# Tuning a nanobody against ribosomal protein eL18

A glutamate sits on a strand of large ribosomal subunit protein eL18, offering a binder both a negative charge to pair with and a short carbon chain to lean on. Here a script swaps residues in a nanobody aimed at that patch, always working from the best design so far, the incumbent. Every structure and every change in binding described here is computed rather than measured.

The target, possibly one domain of the protein: MSKSNPRLSSLIADLKSAARQSGGNVWGDVADRLEKPRRTHAEVNLGRIERYAREDETVVVPGKVLGSGVLQKDVTVAAVDFSSSAETKIEQVGETVSLEQAVQNNPDGSNVRVIR

The starting nanobody: QVQLVETGGGLVQPGGSLRLSCTASGFSSLAGKMHWVRQAPGKGLEWLSGIRQKDLLSFYADSVKGRFTISRDNAKNTLYLQMNSLQPDDTAVYFCAKLLKLGGVYFLKYWGQGTQVTVSS

Numbering runs sequentially along each chain, with no antibody scheme. The glutamate is target E95, which joins target E91 in salt bridges to binder K98. Binder K33 pairs with target D74, and binder K101 with target D56, while L100, L102 and F107 in the binder's CDR3 loop supply nonpolar contact. Swapped residues always belong to the binder.

## Step 1: G103→S + F107→Y

Problem: In CDR3, G103 grazes target T58, N106, S110 and N111, and F107 rests on target N105. What happens when serine and tyrosine bring in hydroxyls?

Solution: Computed binding goes down sharply, and no reliable pose emerges. The loop may need glycine's small size or flexibility, but either swap could be responsible.

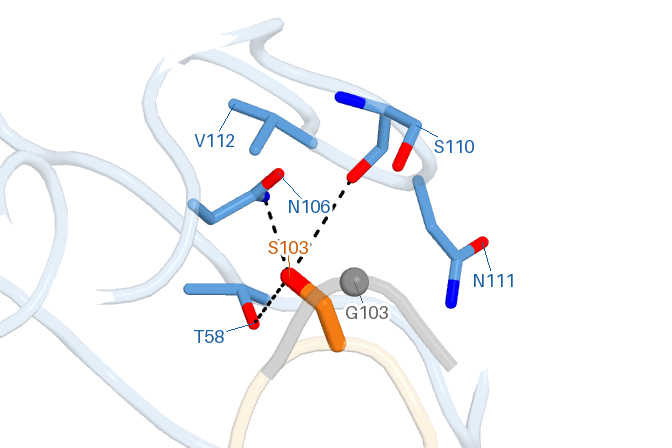
G103→S beside target T58, N106, S110 and N111, with the old side chain gray, the new one orange and the target blue. Only one of the repeated predictions is pictured each time, with dashes for its possible hydrogen bonds; the description keeps to bonds found in a majority of the models.

## Step 2: R52→K + G103→N

Problem: R52 in CDR2 brushes target Q92 and V93, while G103 lies near target S110 and N111. How do lysine and asparagine fare?

Solution: Computed binding goes far down, leaving the nanobody's placement uncertain. Both steps so far replace G103, which suggests a side chain is unwelcome there, though neither isolates it.

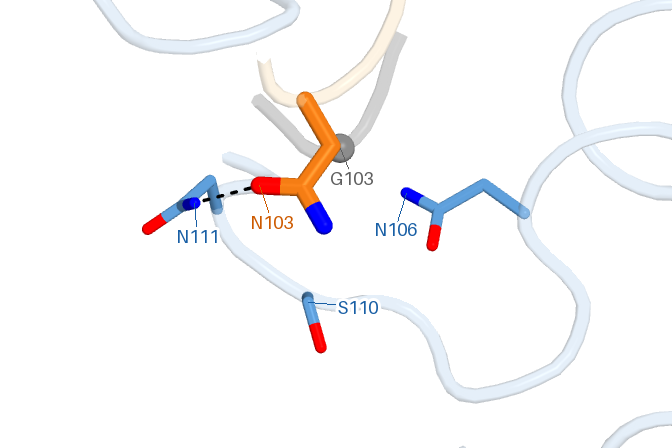
G103→N with target N106, S110 and N111.

## Step 3: K33→Y + F107→G

Problem: K33 in CDR1 forms a salt bridge with target D74, and F107 leans on target N105. What if the first gains a ring and the second loses one?

Solution: The result is a large drop in computed binding, with no convincing complex. Removing a charge pair and removing a packing surface could each contribute.

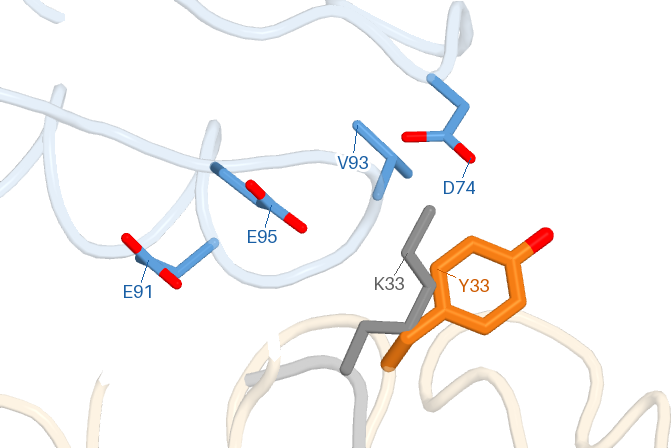
K33→Y among target D74, E91, V93 and E95.

## Step 4: K33→Y + K98→H

Problem: K33 pairs with target D74, and K98 in CDR3 with target E91 and E95. Can tyrosine and histidine take their places?

Solution: Computed binding falls steeply, and the pose is unresolved. Both replacements are mostly neutral, so this acidic patch probably loses its countercharge.

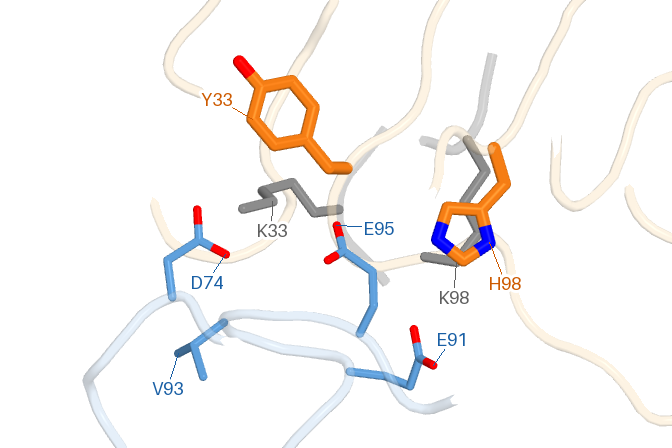
K33→Y + K98→H near target D74, E91 and E95.

## Step 5: K33→I + L102→R

Problem: K33 pairs with target D74, while L102 in CDR3 sits against target helix residues A102 and N105. What comes of relocating the positive charge?

Solution: Computed binding goes down a long way, without a trustworthy pose. Isoleucine cannot pair with aspartate, and arginine may be a poor match for alanine's nonpolar surface.

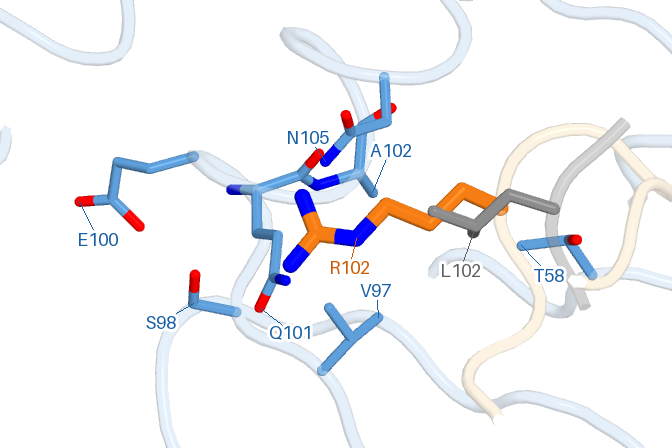
L102→R, overlaid on the incumbent's pose, near target V97, A102 and N105.

## Step 6: K33→R + L100→Y

Problem: K33 bridges to target D74, and L100 lies across target strand residues E95 and V97. How does the site take larger side chains?

Solution: Computed binding goes down. R33 keeps the bridge, and Y100 keeps the packing while adding a hydrogen bond to target N105. Target E91 gains a backbone hydrogen bond with binder G32 and a salt bridge with binder K109. However, binder K101 loses target D56, and binder L102 loses target N105. The extra bulk may shift the loop, but the contacts alone do not explain the decline.

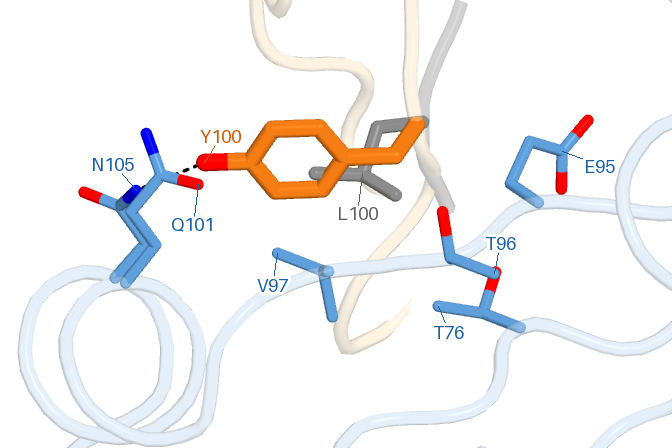
L100→Y with target E95, V97 and N105.

## Step 7: L100→R + L102→I

Problem: L100 covers target E95 and V97, and L102 meets target A102 and N105. What do arginine and isoleucine do here?

Solution: Computed binding drops heavily, and the nanobody has no dependable placement. Isoleucine is the milder change, so the likelier culprit is a charge set against target V97.

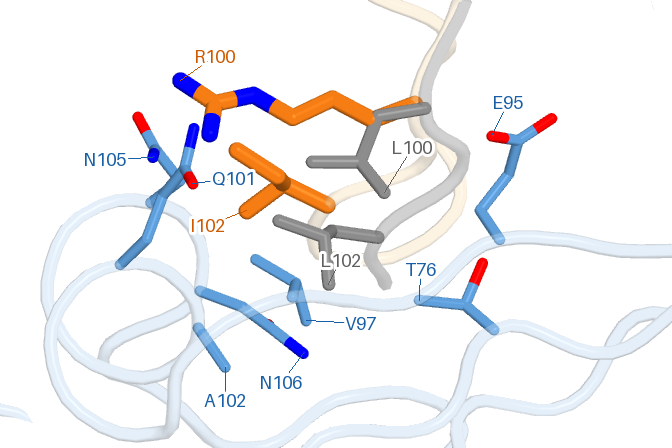
L100→R + L102→I, overlaid on the incumbent's pose, by target E95, V97, A102 and N105.

## Step 8: L102→F + F107→S

Problem: L102 and F107 both touch target N105, and L102 also reaches target A102. What if 102 becomes aromatic while 107 turns small and polar?

Solution: Down goes computed binding, by a wide margin, with no clear pose to inspect. Crowding at 102 and lost packing at 107 are both plausible. The starting design is still the incumbent.

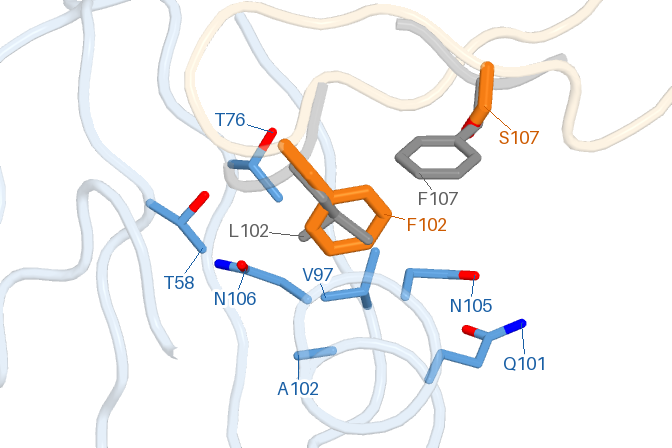
L102→F + F107→S near target V97, A102 and N105.

## Step 9: G104→Y

Problem: G104 in CDR3 only skims target N111. What does a large aromatic side chain do in its place?

Solution: Computed binding goes up, and this design becomes the incumbent. Y104 lies against target loop residues S110 and N111, and the backbone of binder G103 gains a hydrogen bond to target T58. The bridge from binder K101 to target D56 disappears. The ring probably more than compensates by covering surface that glycine leaves open.

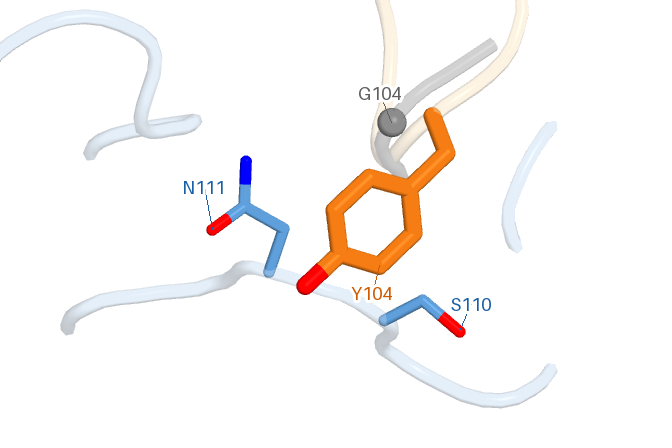
G104→Y beside target S110 and N111.

## Step 10: Y104→I

Problem: Y104 now rests on target S110 and N111. How does isoleucine compare?

Solution: Computed binding goes down sharply, so Y104 stays. I104 makes only faint contact with target N111. This polar loop seems to suit a long, flat ring better than a shorter, branched hydrocarbon.

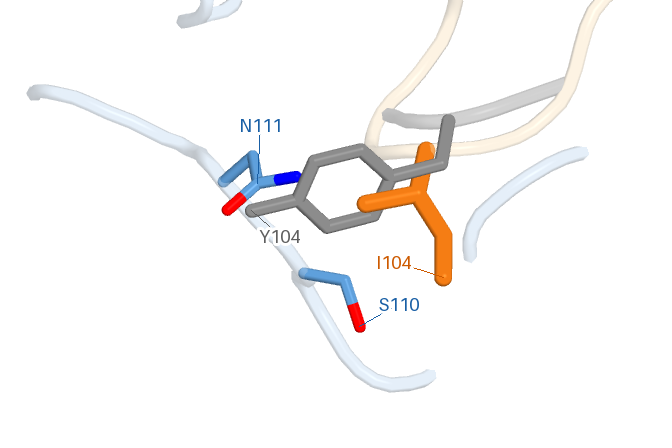
Y104→I with target S110 and N111.

## Step 11: V105→P

Problem: V105 in CDR3 has no consistent contact with the target. What does proline change?

Solution: A steep fall in computed binding follows, and the pose becomes uncertain. Proline restricts the backbone and removes an amide hydrogen, which may distort the loop that presents binder Y104.

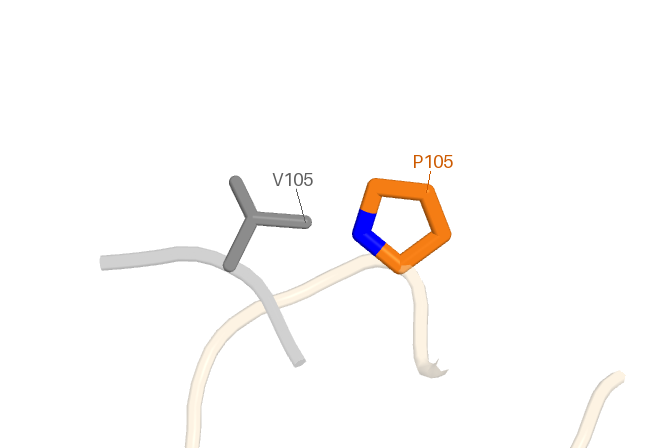
V105→P overlaid on the incumbent's pose, with no target residue near enough to draw.

## Step 12: K33→Y

Problem: In the incumbent, K33 forms salt bridges with target D74 and E95. What does tyrosine do as a lone swap?

Solution: It sends computed binding down. Y33 still touches target D74, but without pairing charges. Binder L100 picks up target T76, and binder K109 bridges to target E95, yet these gains apparently cannot replace the positive charge at 33.

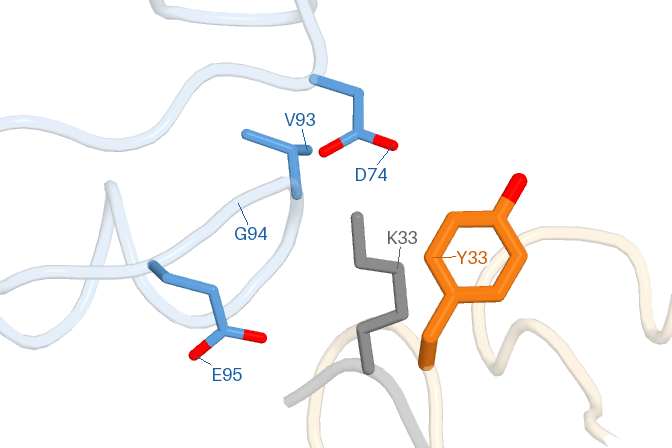
K33→Y near target D74, V93, G94 and E95.

## Step 13: L102→I

Problem: L102 contacts target A102. Does moving the side chain's branch point matter?

Solution: Computed binding holds about level, and the incumbent keeps leucine. I102 touches target A102 and N105, while binder L100 loses target V97 and binder K109 loses its hydrogen bond to the target T96 backbone. These changes may cancel. The result also points toward L100→R as the trouble in step 7, although the background differs.

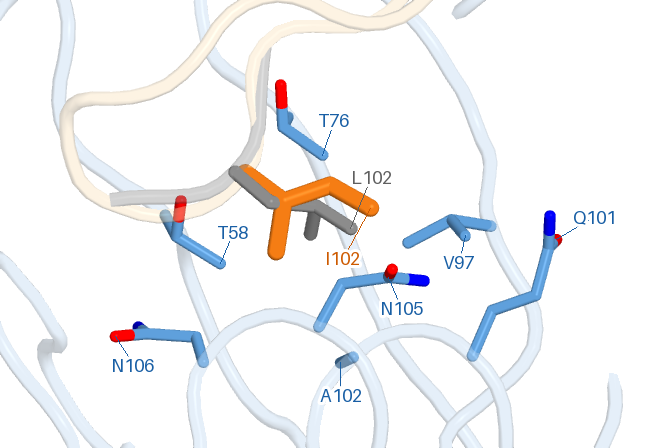
L102→I among target V97, A102 and N105.

## Step 14: F107→S

Problem: F107 lays its ring on target N105. How does serine suit that polar partner?

Solution: Computed binding goes down, and F107 is retained. S107 makes no lasting contact, probably because it is too short. Matching polarity helps little if a side chain cannot reach.

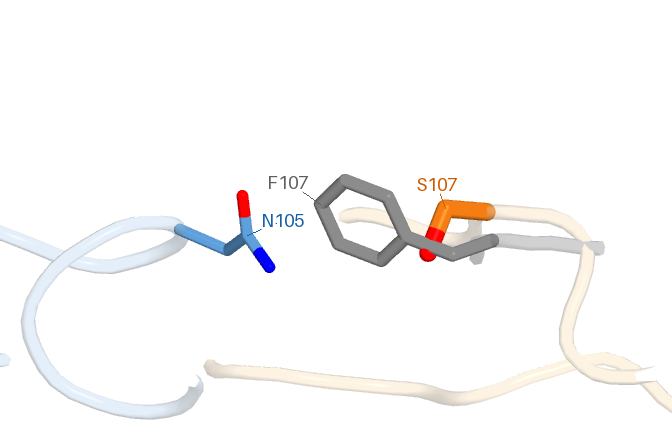
F107→S with target N105.

## Step 15: Q53→T + K98→R

Problem: Q53 in CDR2 lightly touches target Q92, and K98 now bridges to target E91. What do threonine and arginine bring?

Solution: Up goes computed binding, and both swaps enter the incumbent. T53 has no regular target contact. R98 hydrogen-bonds to the backbone of target E91 and lies along target E95, forming a salt bridge with it. Binder K109 also bridges to E95, and binder L100 gains target T76. Arginine's broad charged tip plausibly engages backbone and acid together, but neither swap is tested alone.

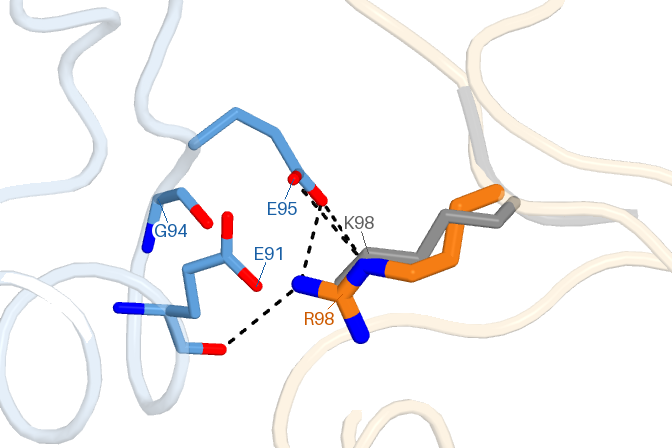
K98→R beside target E91, G94 and E95.

## Step 16: R98→G

Problem: R98 engages target E95 and the backbone of target E91. What happens without its side chain?

Solution: Computed binding goes far down, no credible pose remains, and R98 stays. Glycine presumably gives up both charge pairing and packing, and may also loosen the base of CDR3.

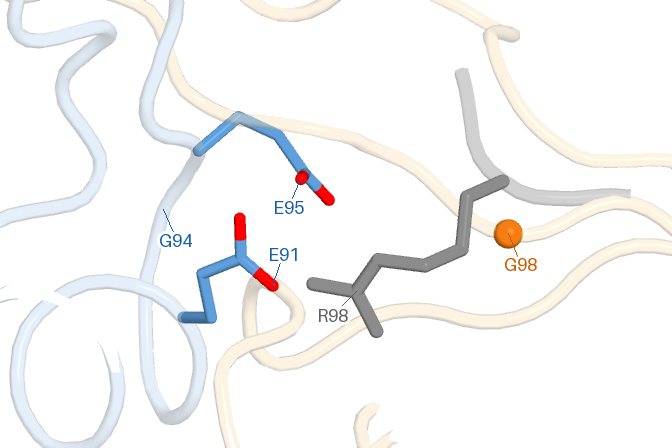
R98→G, overlaid on the incumbent's pose, near target E91, G94 and E95.

## Step 17: A31→S

Problem: A31 in CDR1 grazes target E91 and Q92. What does an added hydroxyl do?

Solution: Computed binding is essentially unchanged, so alanine remains. S31 brushes the same residues, suggesting that its hydroxyl finds no useful partner.

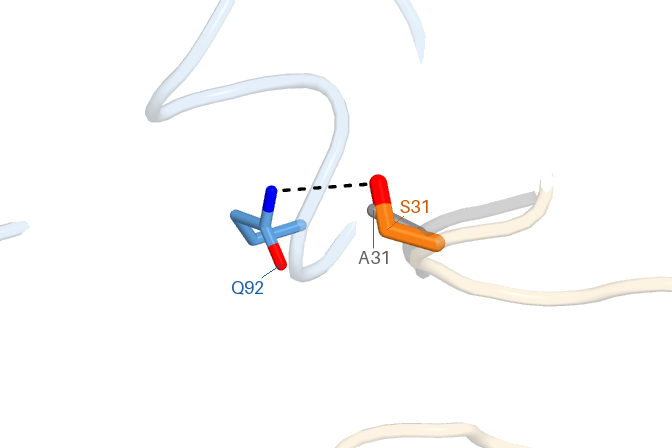
A31→S next to target Q92.

## The resulting design: Q53→T + K98→R + G104→Y

The best design overall comes from step 15: QVQLVETGGGLVQPGGSLRLSCTASGFSSLAGKMHWVRQAPGKGLEWLSGIRTKDLLSFYADSVKGRFTISRDNAKNTLYLQMNSLQPDDTAVYFCARLLKLGYVYFLKYWGQGTQVTVSS

Its computed binding is above that of the start, and its interface is predicted with moderate confidence.

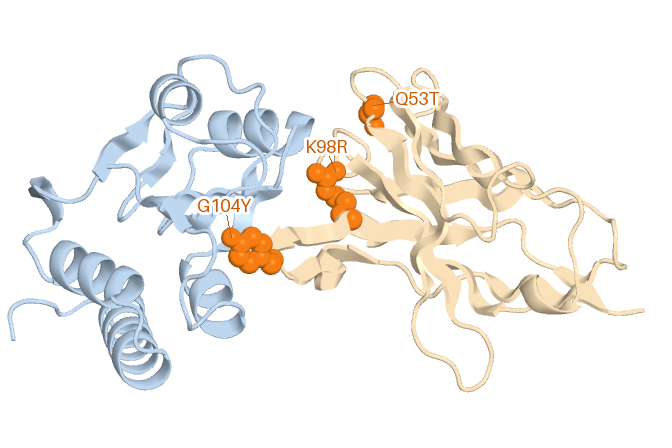
The whole complex, with the target pale blue, the binder pale orange, and the side chains of Q53→T + K98→R + G104→Y as orange spheres.

## What this target wants

The predictions favor positive charge facing target D74, E91 and E95, supplied by binder K33, R98 and K109. They also favor medium-sized nonpolar side chains: leucine at binder 100, over target T76, E95 and V97, and leucine or isoleucine at binder 102, against target A102. Aromatic rings fare best at binder 104, on target S110 and N111, and at binder 107, on target N105. The backbones of binder K101 and G103 add hydrogen bonds to target T76 and T58, respectively.

In the binder, the predictions argue against removing the charge at 33 or 98, removing the ring at 104 or 107, and placing proline at 105. Replacing G103 or enlarging L100 also looks unfavorable, though that evidence comes only from paired swaps.